Mutating an antibody against a bacterial acyl carrier protein

The target was an acyl carrier protein from Bdellovibrionota, a member of the family of small, acidic proteins that carry growing fatty acid chains. The site was a mostly helical surface where hydrophobic side chains lay among aspartates and glutamates. The binder was an antibody Fv, with residues numbered sequentially along each chain rather than by an antibody scheme.

Target sequence: MVQEELISKINVTLSEEFELPIEKLTSEAHLVDDLGLDSLDAVDMLVHIEDELGMKLDVEKVQHARTLGDIYKLIGEVSSDSN

Starting heavy and light chains: VH: EVKLEESGGGLVQPGGSMKLSCVASGFDLDDYHMNWVRQSPEKGLEWVAEISTGTYRSVTYYAESVKGRFTISSDKSKRSVYLQMNNLRAEDTGIYFCSLQTKLGFYWGQGTLVTVSS VL: QAVVTQESALTTSPGETVTLTCRSSTGAVTGFGLVNWVQEKPDHLFTGLIGGTSNRMPGVPARFSGSLIGDKAALTITGAQTDDEAIYFCALRLLPYTVFGGGTKLTVL

In silico complex, binder last:
């Protein structure tokens, strides 16, 4: 799966689960300040992304993510390691 | 109205096992964040475990003091959350609460007493 | 690992304003941590008061308010009542954990 396809899947998932306009979902968007997401949302996001993409994410790395781009990077790292 | 009711506590010897149950009502069980929290005189309130459930799957987290010995699980059809406790120790003694976390705050049950004594 | 610290005890009088604080060993408390305040009364009766830093739970009196002050979370009781005598806990989500403070015993005399 190419990185653009991963990003598209992630953004559709986030738009649906959190009722966020797709146009706000950019690499530069701050999870808290721009998207209004908190640590309860972070766990919800993690669960839905893992289910959609069939992978396991390190929740401690999610805890430290500041932007949506940080989430894309984290998912890209796990995806490149999968078989 | 959110209602949480714990059960299954009692007296158990060190090294024994016990399973706690929590029956939940008054909210949708599609997406939820449920916790077990315990209270003891020595340690106050101590978070034990979380199960956070989405539409398709759930994730679980554990306090380091119980990891490998305790398992949190849920059964949506029975509106229930469970805590399987194995290899119990004296320091596990306390009142165990089922708690629902929402963006508005924590809802609490009445607690069930677990006593681990030789 | 992470430690959440609260005043062990505070004393106030009816009608006074009192503020309880909640500090994290990991750094400044932010809205991401989803600050919760919980009241304990005898016998082990726990009631949620505040979630998401400042949201009052249903039925919680308006004299209770939550905020962030500097690097700490705060619970303010404006016009304390004798019935507010209780132990107050804060909790922070510091993934993968939820961490409770040691609790503040509030005495109202």
């Amino acid at each position: 799966m190419v990185q653009e396809e991963l990003i598209s899947k992630i953004n559709v998932t986030l738009s649906e689960e959190f009722e966020l306009p797709i146009e706000k979902l950019t690499s530069e968007a701050h999870l808290v300040d721009d998207l209004g997401l908190d640590s309860l949302d972070a766990v919800d996001m993690l669960v839905h992304i893992e289910d959609e993409l069939g992978m396991k994410l390190d929740v401690e790395k999610v805890q430290h993510a500041r932007t949506l781009g940080d989430i894309y990077k984290l998912i890209g790292e796990v995806s490149s390691d999968s078989n | 109205e959110v209602k949480l009711e714990e059960s299954g506590g009692g007296l158990v010897q060190p090294g024994g096992s016990m399973k706690l149950s929590c029956v939940a009502s008054g909210f949708d069980l599609d997406d939820y964040h449920m916790n077990w929290v315990r209270q003891s005189p020595e340690k106050g309130l101590e978070w034990v475990a979380e199960i956070s459930t989405g539409t398709y799957r759930s994730v679980t987290y554990y306090a380091e003091s119980v990891k490998g010995r305790f398992t949190i699980s849920s059964d949506k059809s029975k509106r229930s959350v469970y805590l399987q406790m194995n290899n119990l120790r004296a320091e596990d003694t306390g009142i165990y609460f089922c708690s629902l976390q929402t963006k508005l705050g924590f809802y609490w049950g009445q607690g069930t007493l677990v006593t681990v004594s030789s | 690992q992470a430690v959440v610290t609260q005043e062990s005890a505070l004393t106030t009088s009816p009608g006074e304003t009192v503020t309880l604080t909640c500090r994290s060993s990991t750094g400044a408390v932010t809205g991401f941590g989803l600050v919760n305040w919980v009241q304990e009364k005898p016998d082990h009766l726990f009631t949620g008061l505040i979630g998401g830093t400042s949201n009052r739970m249903p039925g919680v009196p308006a004299r209770f308010s939550g905020s962030l002050i500097g690097d700490k979370a705060a619970l303010t009781i404006t016009g304390a009542q004798t019935d507010d005598e209780a132990i107050y806990f804060c909790a922070l989500r510091l993934l993968p954990y939820t961490v409770f403070g040691g609790g503040t015993k509030l005495t109202v005399l």

All structures and contacts came from a prediction model, and every outcome reflects its score for the interface, with no experimental confirmation. Each round mutated the working design, meaning the best one so far, and was compared with it.

At the start, the light-chain loops gathered around target S39 and reached across to Q63. Heavy-chain H33 covered target L40 and V43 and hydrogen-bonded to D44, while heavy-chain K103 formed salt bridges with target D38 and D41. The second heavy-chain loop, CDR-H2, lay along target V47, E50 and D51.

In round 1, light-chain R93L was inferior by the score. The arginine, in CDR-L3, had rested against target S39 and L40. Leucine kept both contacts and added V43, though heavy-chain Y61 lost its own contact with that valine. Extra hydrophobic contact did not pay, possibly because it cost a positive charge near an acidic surface.

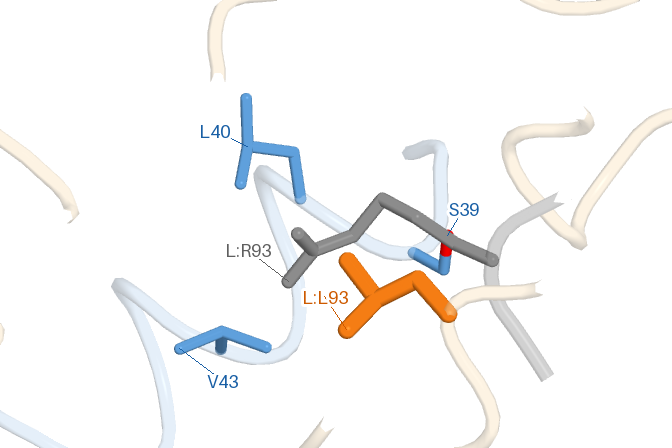
Light-chain R93L beside target S39, L40 and V43, with the old side chain in gray, the new one in orange and target residues in blue. In every panel, a dashed line is a polar contact in that particular model; the description keeps to bonds found in a majority of the models.

Round 2 tried light-chain L34R, which was far less likely to bind, by the model. This CDR-L1 leucine had sat against target D38 and L40, and with arginine the model could not place the antibody reliably. Although a nearby aspartate might seem to invite arginine, a long, charged side chain probably fitted poorly against L40.

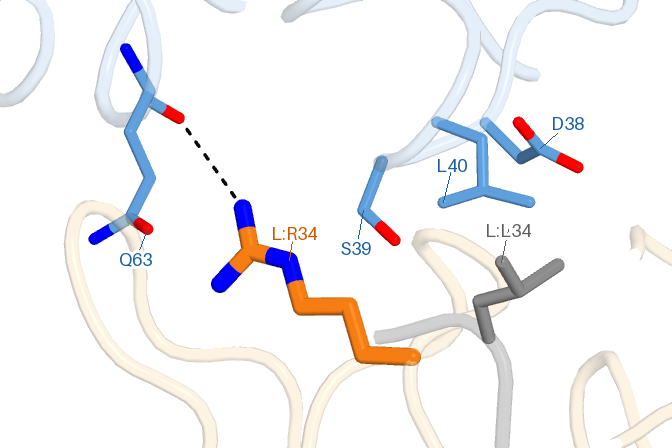
Light-chain L34R with target D38, S39, L40 and Q63.

Light-chain G31K, in round 3, left the score essentially unchanged. The CDR-L1 glycine had only grazed target D38, and lysine came no closer to a real interaction. A positive charge at the rim, with no firm partner, apparently added little.

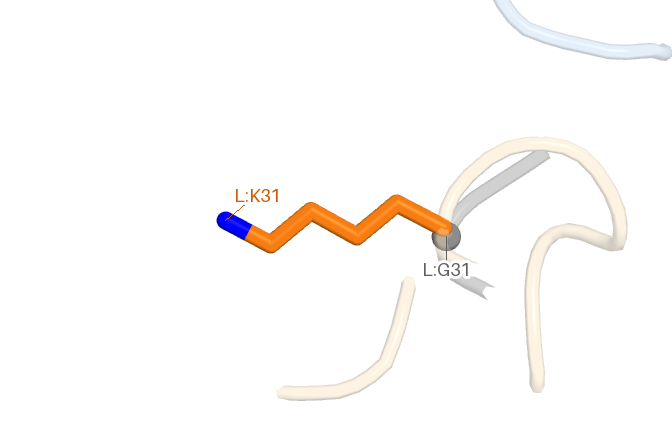
Light-chain G31K, with no target residue near enough to be drawn.

Round 4 combined light-chain G33R + L95Y, and the pair was inferior by the score. Arginine at 33, like glycine, hardly reached target S39. Tyrosine at 95 kept the leucine's contacts with target V43, V59 and Q63 and added A42, but lost S39 and the hydrogen bond from its own backbone to Q63. The larger ring may have displaced CDR-L3, although the effects of the two mutations could not be separated.

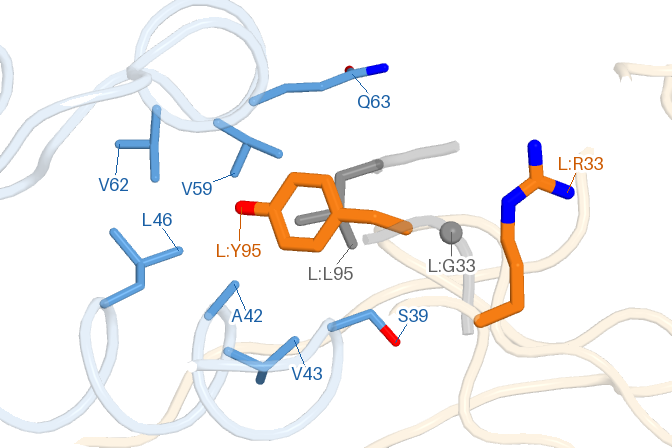
Light-chain G33R + L95Y with target S39, A42, V43, L46, V59, V62 and Q63.

In round 5, heavy-chain E50T made binding much less likely, by the model. This CDR-H2 glutamate had only brushed target V43, yet without it no dependable arrangement of the complex emerged. Its target contacts did not explain the loss; it may have supported the antibody's own loops.

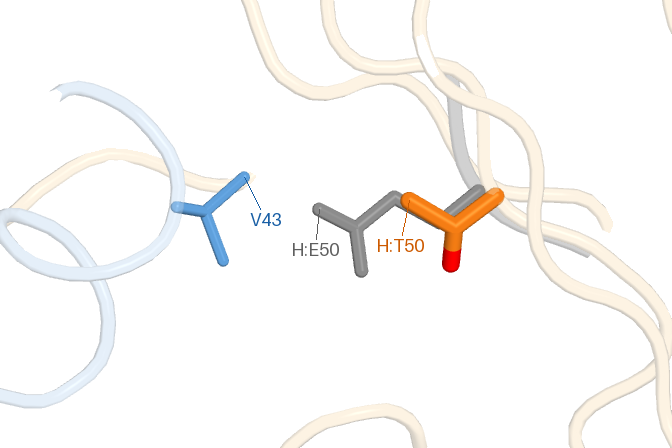
Heavy-chain E50T near target V43.

Light-chain P96A scored about level with the working design in round 6. The CDR-L3 proline had leaned on target E60, whereas alanine only skimmed V43 and V59. Neighboring light-chain L95 lost its hydrogen bond to target Q63, while heavy-chain R57 gained one to the backbone of target E50. The proline ring appeared dispensable.

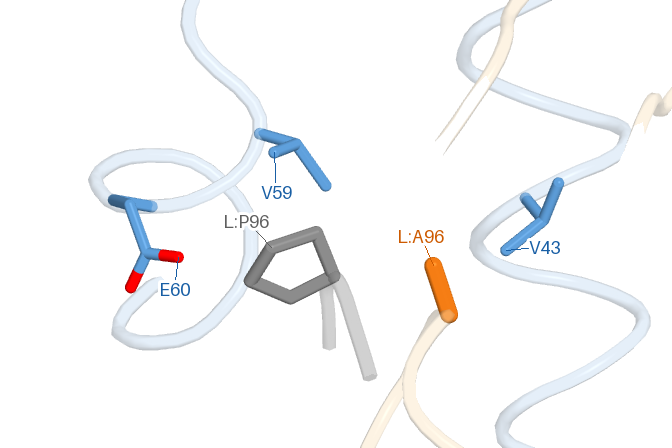
Light-chain P96A with target V43, V59 and E60.

Round 7 brought heavy-chain Y56H and no appreciable change in the score. The CDR-H2 tyrosine had lain against target D51, which the smaller histidine scarcely reached. That ring contact therefore seemed to be worth little.

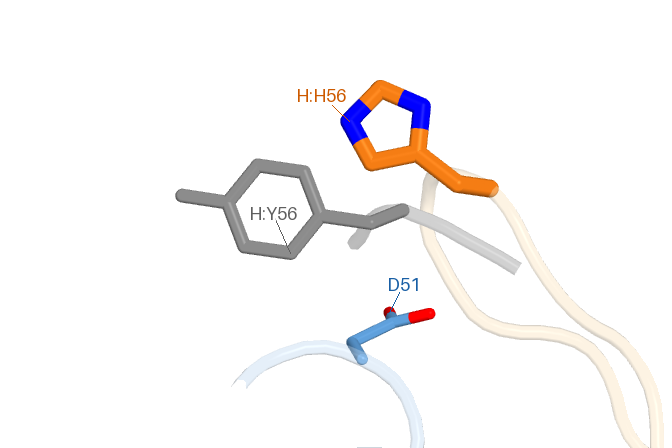
Heavy-chain Y56H beside target D51.

In round 8, light-chain P96S was about as likely to bind as the working design, by the model. Serine gave up the contact with target E60 and made only glancing ones with V59 and Q63. As with alanine, light-chain L95 lost its hydrogen bond to Q63, but here it gained contacts with target A42 and V62. The loop seemed able to settle around either small side chain.

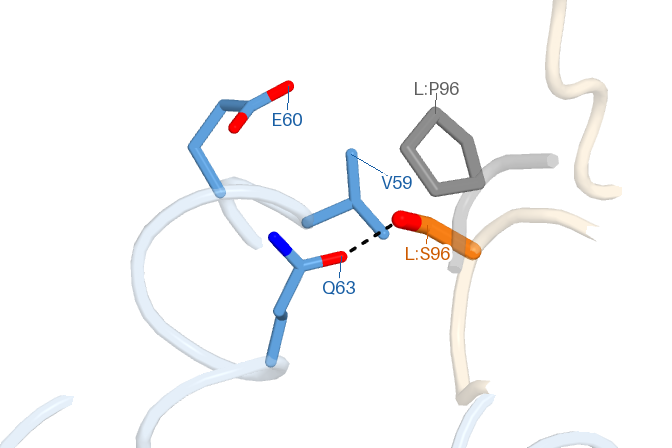
Light-chain P96S with target V59, E60 and Q63.

Round 9 paired heavy-chain Y56R + light-chain G33I. The result was superior by the score and became the working design, the first to replace the starting one. Heavy-chain R56 hydrogen-bonded through its backbone to target D51 and brought a positive charge near that acid. Light-chain I33 hardly touched the target, but light-chain L34 and R93 each gained a backbone hydrogen bond to target S39. Replacing flexible glycine with a branched residue may have steadied CDR-L1, though this round could not divide the credit.

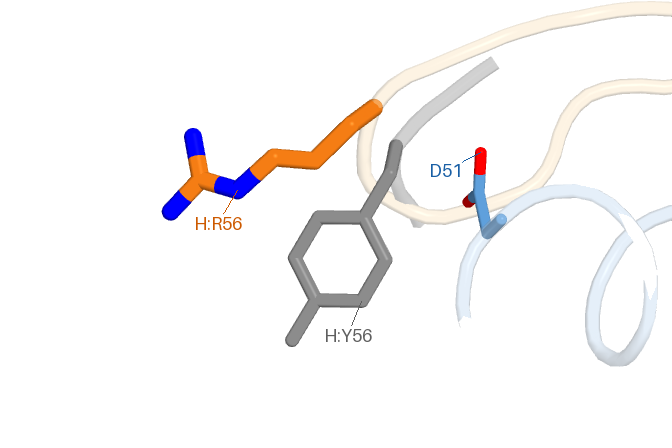
Heavy-chain Y56R beside target D51.

In round 10, heavy-chain R57Y was more likely to bind, by the model, and was carried forward. The CDR-H2 arginine had formed a salt bridge with target E50 but, in the starting complex, had also sat close to the like charge of target K56. Tyrosine kept the contacts with target E50 and D51, added V47, and hydrogen-bonded to E50 and K56. Either the new contacts or relief from charge repulsion could have accounted for the gain.

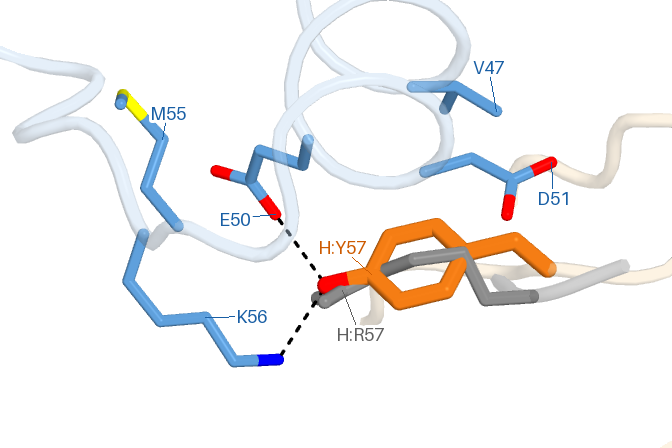
Heavy-chain R57Y with target V47, E50, D51, M55 and K56.

Round 11 tested heavy-chain R56K, which was far inferior by the score. In the working design, the arginine now rested on target D51 and formed a salt bridge with it. Lysine made only a backbone hydrogen bond there, and adjacent heavy-chain Y57 lost its contact with target V47 and its hydrogen bond to E50. Charge alone was evidently insufficient, perhaps because arginine's broad, flat tip engaged the carboxylate in a way lysine could not.

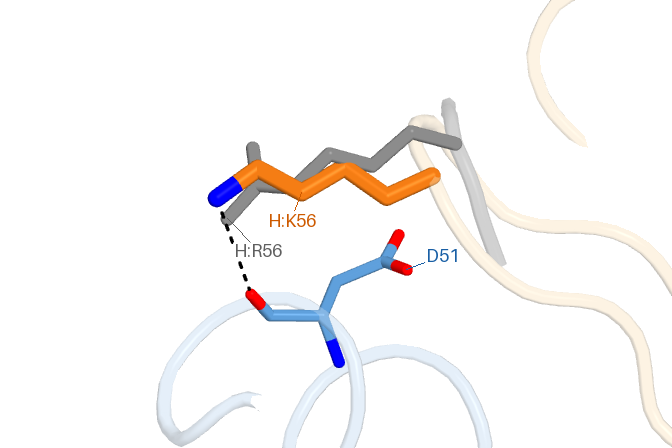
Heavy-chain R56K beside target D51, with the previous binder overlaid on the new pose.

Light-chain R93K, in round 12, proved superior by the score and entered the working design. Lysine retained the contacts with target S39 and L40 and the hydrogen bond from its own backbone to S39, but dropped arginine's bond to the backbone of that serine. Heavy-chain K103 also gained contact with target D41. These small shifts did not clearly explain the gain. Given the leucine result, a plausible reading was that the position favored a positive charge, and that the slimmer lysine fitted more easily.

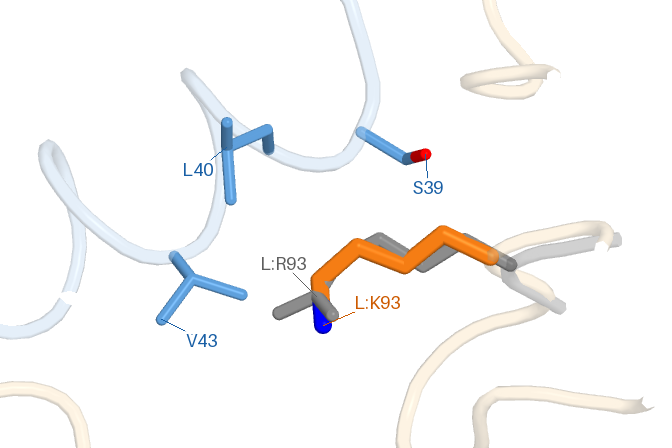
Light-chain R93K with target S39, L40 and V43.

Round 13 made the reversion light-chain I33G, and the model rated it much less likely to bind. Isoleucine had only grazed target S39 and Q63, yet its removal was felt across the interface: heavy-chain R56 lost its salt bridge to target D51, and heavy-chain Y57 its hold on V47. This isolated a contribution from I33, probably through loop shape rather than direct contact.

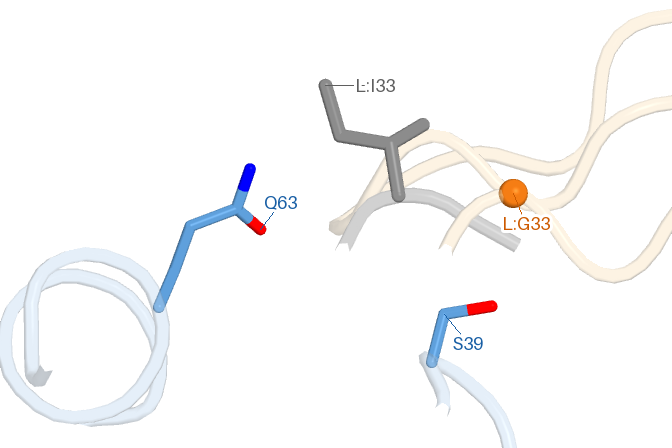
Light-chain I33G with target S39 and Q63.

In round 14, heavy-chain D31Y + G54D came out about even by the score. Tyrosine in CDR-H1 removed a negative charge near target E17 and both touched and hydrogen-bonded to target D44. Aspartate in CDR-H2 hydrogen-bonded to target H48, which glycine had barely reached, but put a negative charge back near E17. The salt bridge from heavy-chain R56 to target D51 also disappeared. Gains and losses may have canceled, and neither mutation was kept.

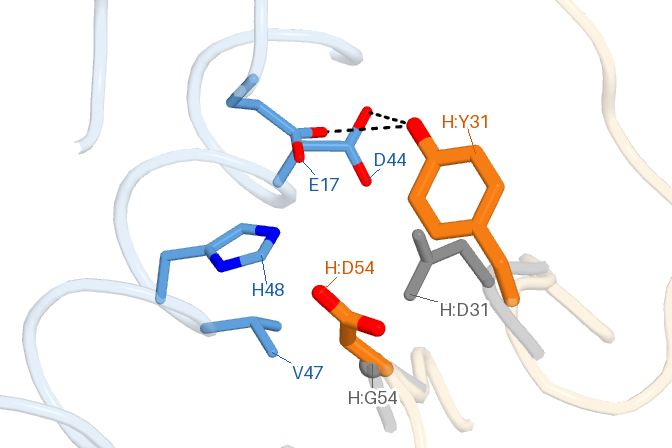
Heavy-chain D31Y + G54D with target E17, D44, V47 and H48.

Light-chain L94F was inferior by the score in round 15. The CDR-L3 leucine had made only fleeting contact with target Q63, and phenylalanine found no consistent partner. Heavy-chain R56 and Y57 meanwhile lost side-chain contacts with target D51 and V47, respectively. The ring may have nudged the whole antibody without offering anything in return.

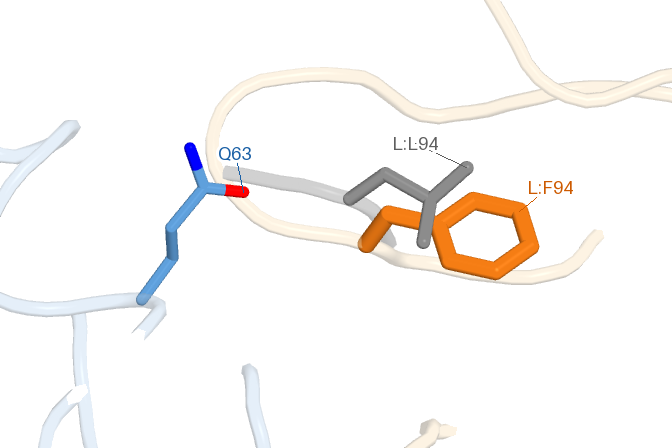
Light-chain L94F near target Q63.

Round 16 introduced light-chain P96M, which was far less likely to bind, by the model. Proline had by now settled against target V59 and E60, and methionine kept only V59. Heavy-chain R56 again lost its salt bridge, and heavy-chain Y57 its hydrogen bond to target E50. Since alanine and serine had been tolerated, albeit in the starting design, a long side chain was the likelier problem than the loss of proline.

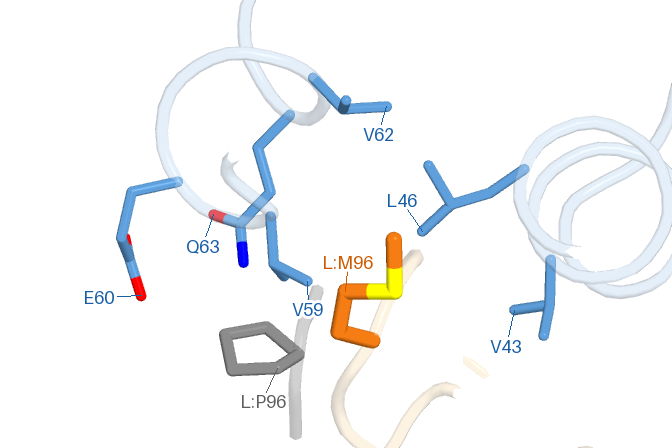
Light-chain P96M with target V43, L46, V59, E60, V62 and Q63.

In round 17, heavy-chain Y57G made little difference to the score and was not adopted. Glycine gave up tyrosine's contacts with target V47 and E50, and heavy-chain R56 lost its salt bridge. Instead, the backbone of heavy-chain residues 55 to 57 hydrogen-bonded to target D51. The loop apparently had a second way to meet this acid, and the gain in round 10 may have owed more to removing arginine than to adding a ring. Because the salt bridge could vanish here without cost, its loss alone could not explain the earlier declines.

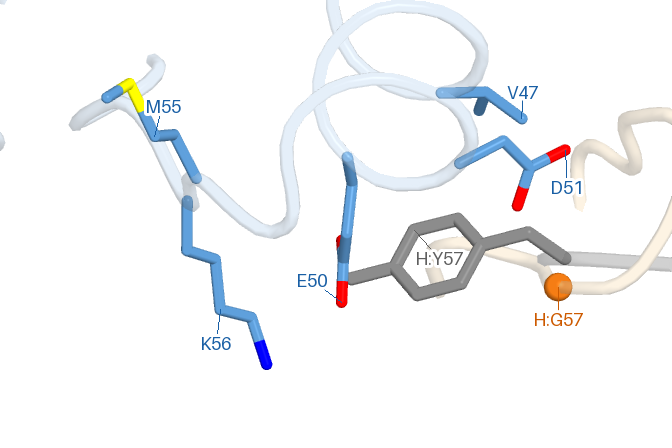
Heavy-chain Y57G with target V47, E50, D51, M55 and K56.

Round 18 joined light-chain I33L + K93H, a combination far inferior by the score. Leucine at 33 still grazed target S39 but no longer Q63. Histidine at 93 kept lysine's contacts and added a hydrogen bond to S39, yet heavy-chain K103 lost contact with target L40 and D41, and heavy-chain Y61 with V43. Histidine is mostly uncharged, and leucine lacks isoleucine's branch next to the backbone; either difference could have been responsible.

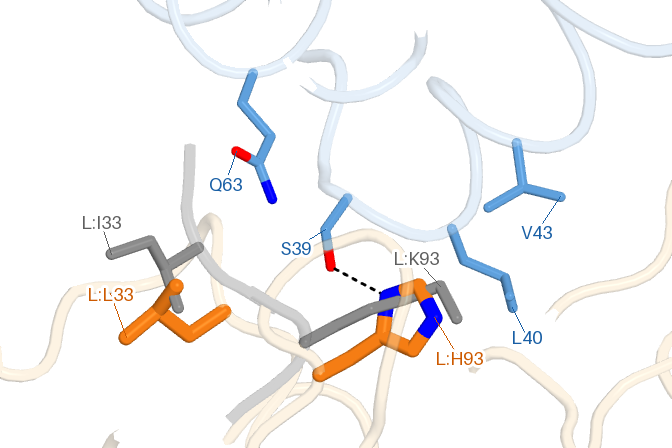
Light-chain I33L + K93H with target S39, L40, V43 and Q63.

The best design overall was the one from round 12, carrying heavy-chain Y56R + R57Y and light-chain G33I + R93K. It was far superior to the starting antibody by the score, and its interface was predicted with confidence.

Final heavy and light chains: VH: EVKLEESGGGLVQPGGSMKLSCVASGFDLDDYHMNWVRQSPEKGLEWVAEISTGTRYSVTYYAESVKGRFTISSDKSKRSVYLQMNNLRAEDTGIYFCSLQTKLGFYWGQGTLVTVSS VL: QAVVTQESALTTSPGETVTLTCRSSTGAVTGFILVNWVQEKPDHLFTGLIGGTSNRMPGVPARFSGSLIGDKAALTITGAQTDDEAIYFCALKLLPYTVFGGGTKLTVL

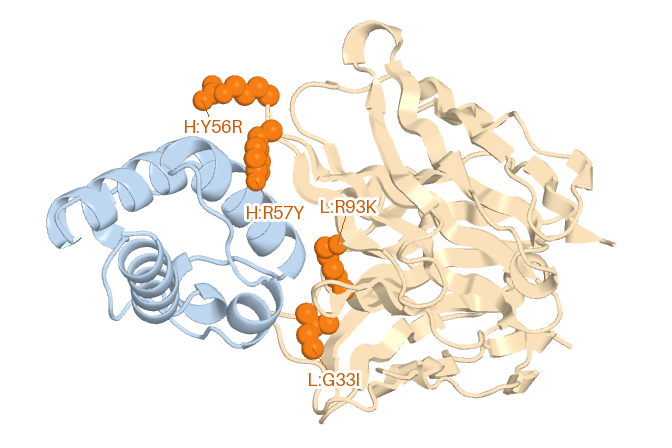
The whole final complex, with the target in pale blue, the binder in pale orange and the side chains that differ from the start as orange spheres.

The predictions favored a binder that held target S39 with backbone hydrogen bonds from light-chain F32, L34 and K93, and covered the hydrophobic strip of target L40, V43 and V59 with light-chain L34 and L95 and heavy-chain H33 and Y61. Positive charge was favored at particular places: the lysine at heavy-chain 103, never varied, between target D38 and D41; arginine rather than lysine at heavy-chain 56, facing target D51; and lysine at light-chain 93. Heavy-chain 57, near target K56, did well with uncharged tyrosine or glycine. Isoleucine at light-chain 33 and glutamate at heavy-chain 50 mattered despite barely meeting the target.

The predictions disfavored arginine at light-chain 34, leucine at light-chain 93, and added bulk in CDR-L3, where position 96 accepted only compact residues among those tried. Although the target was acidic, the model rewarded charge only where it fitted, and it was just as sensitive to residues that seemed to hold the loops in shape.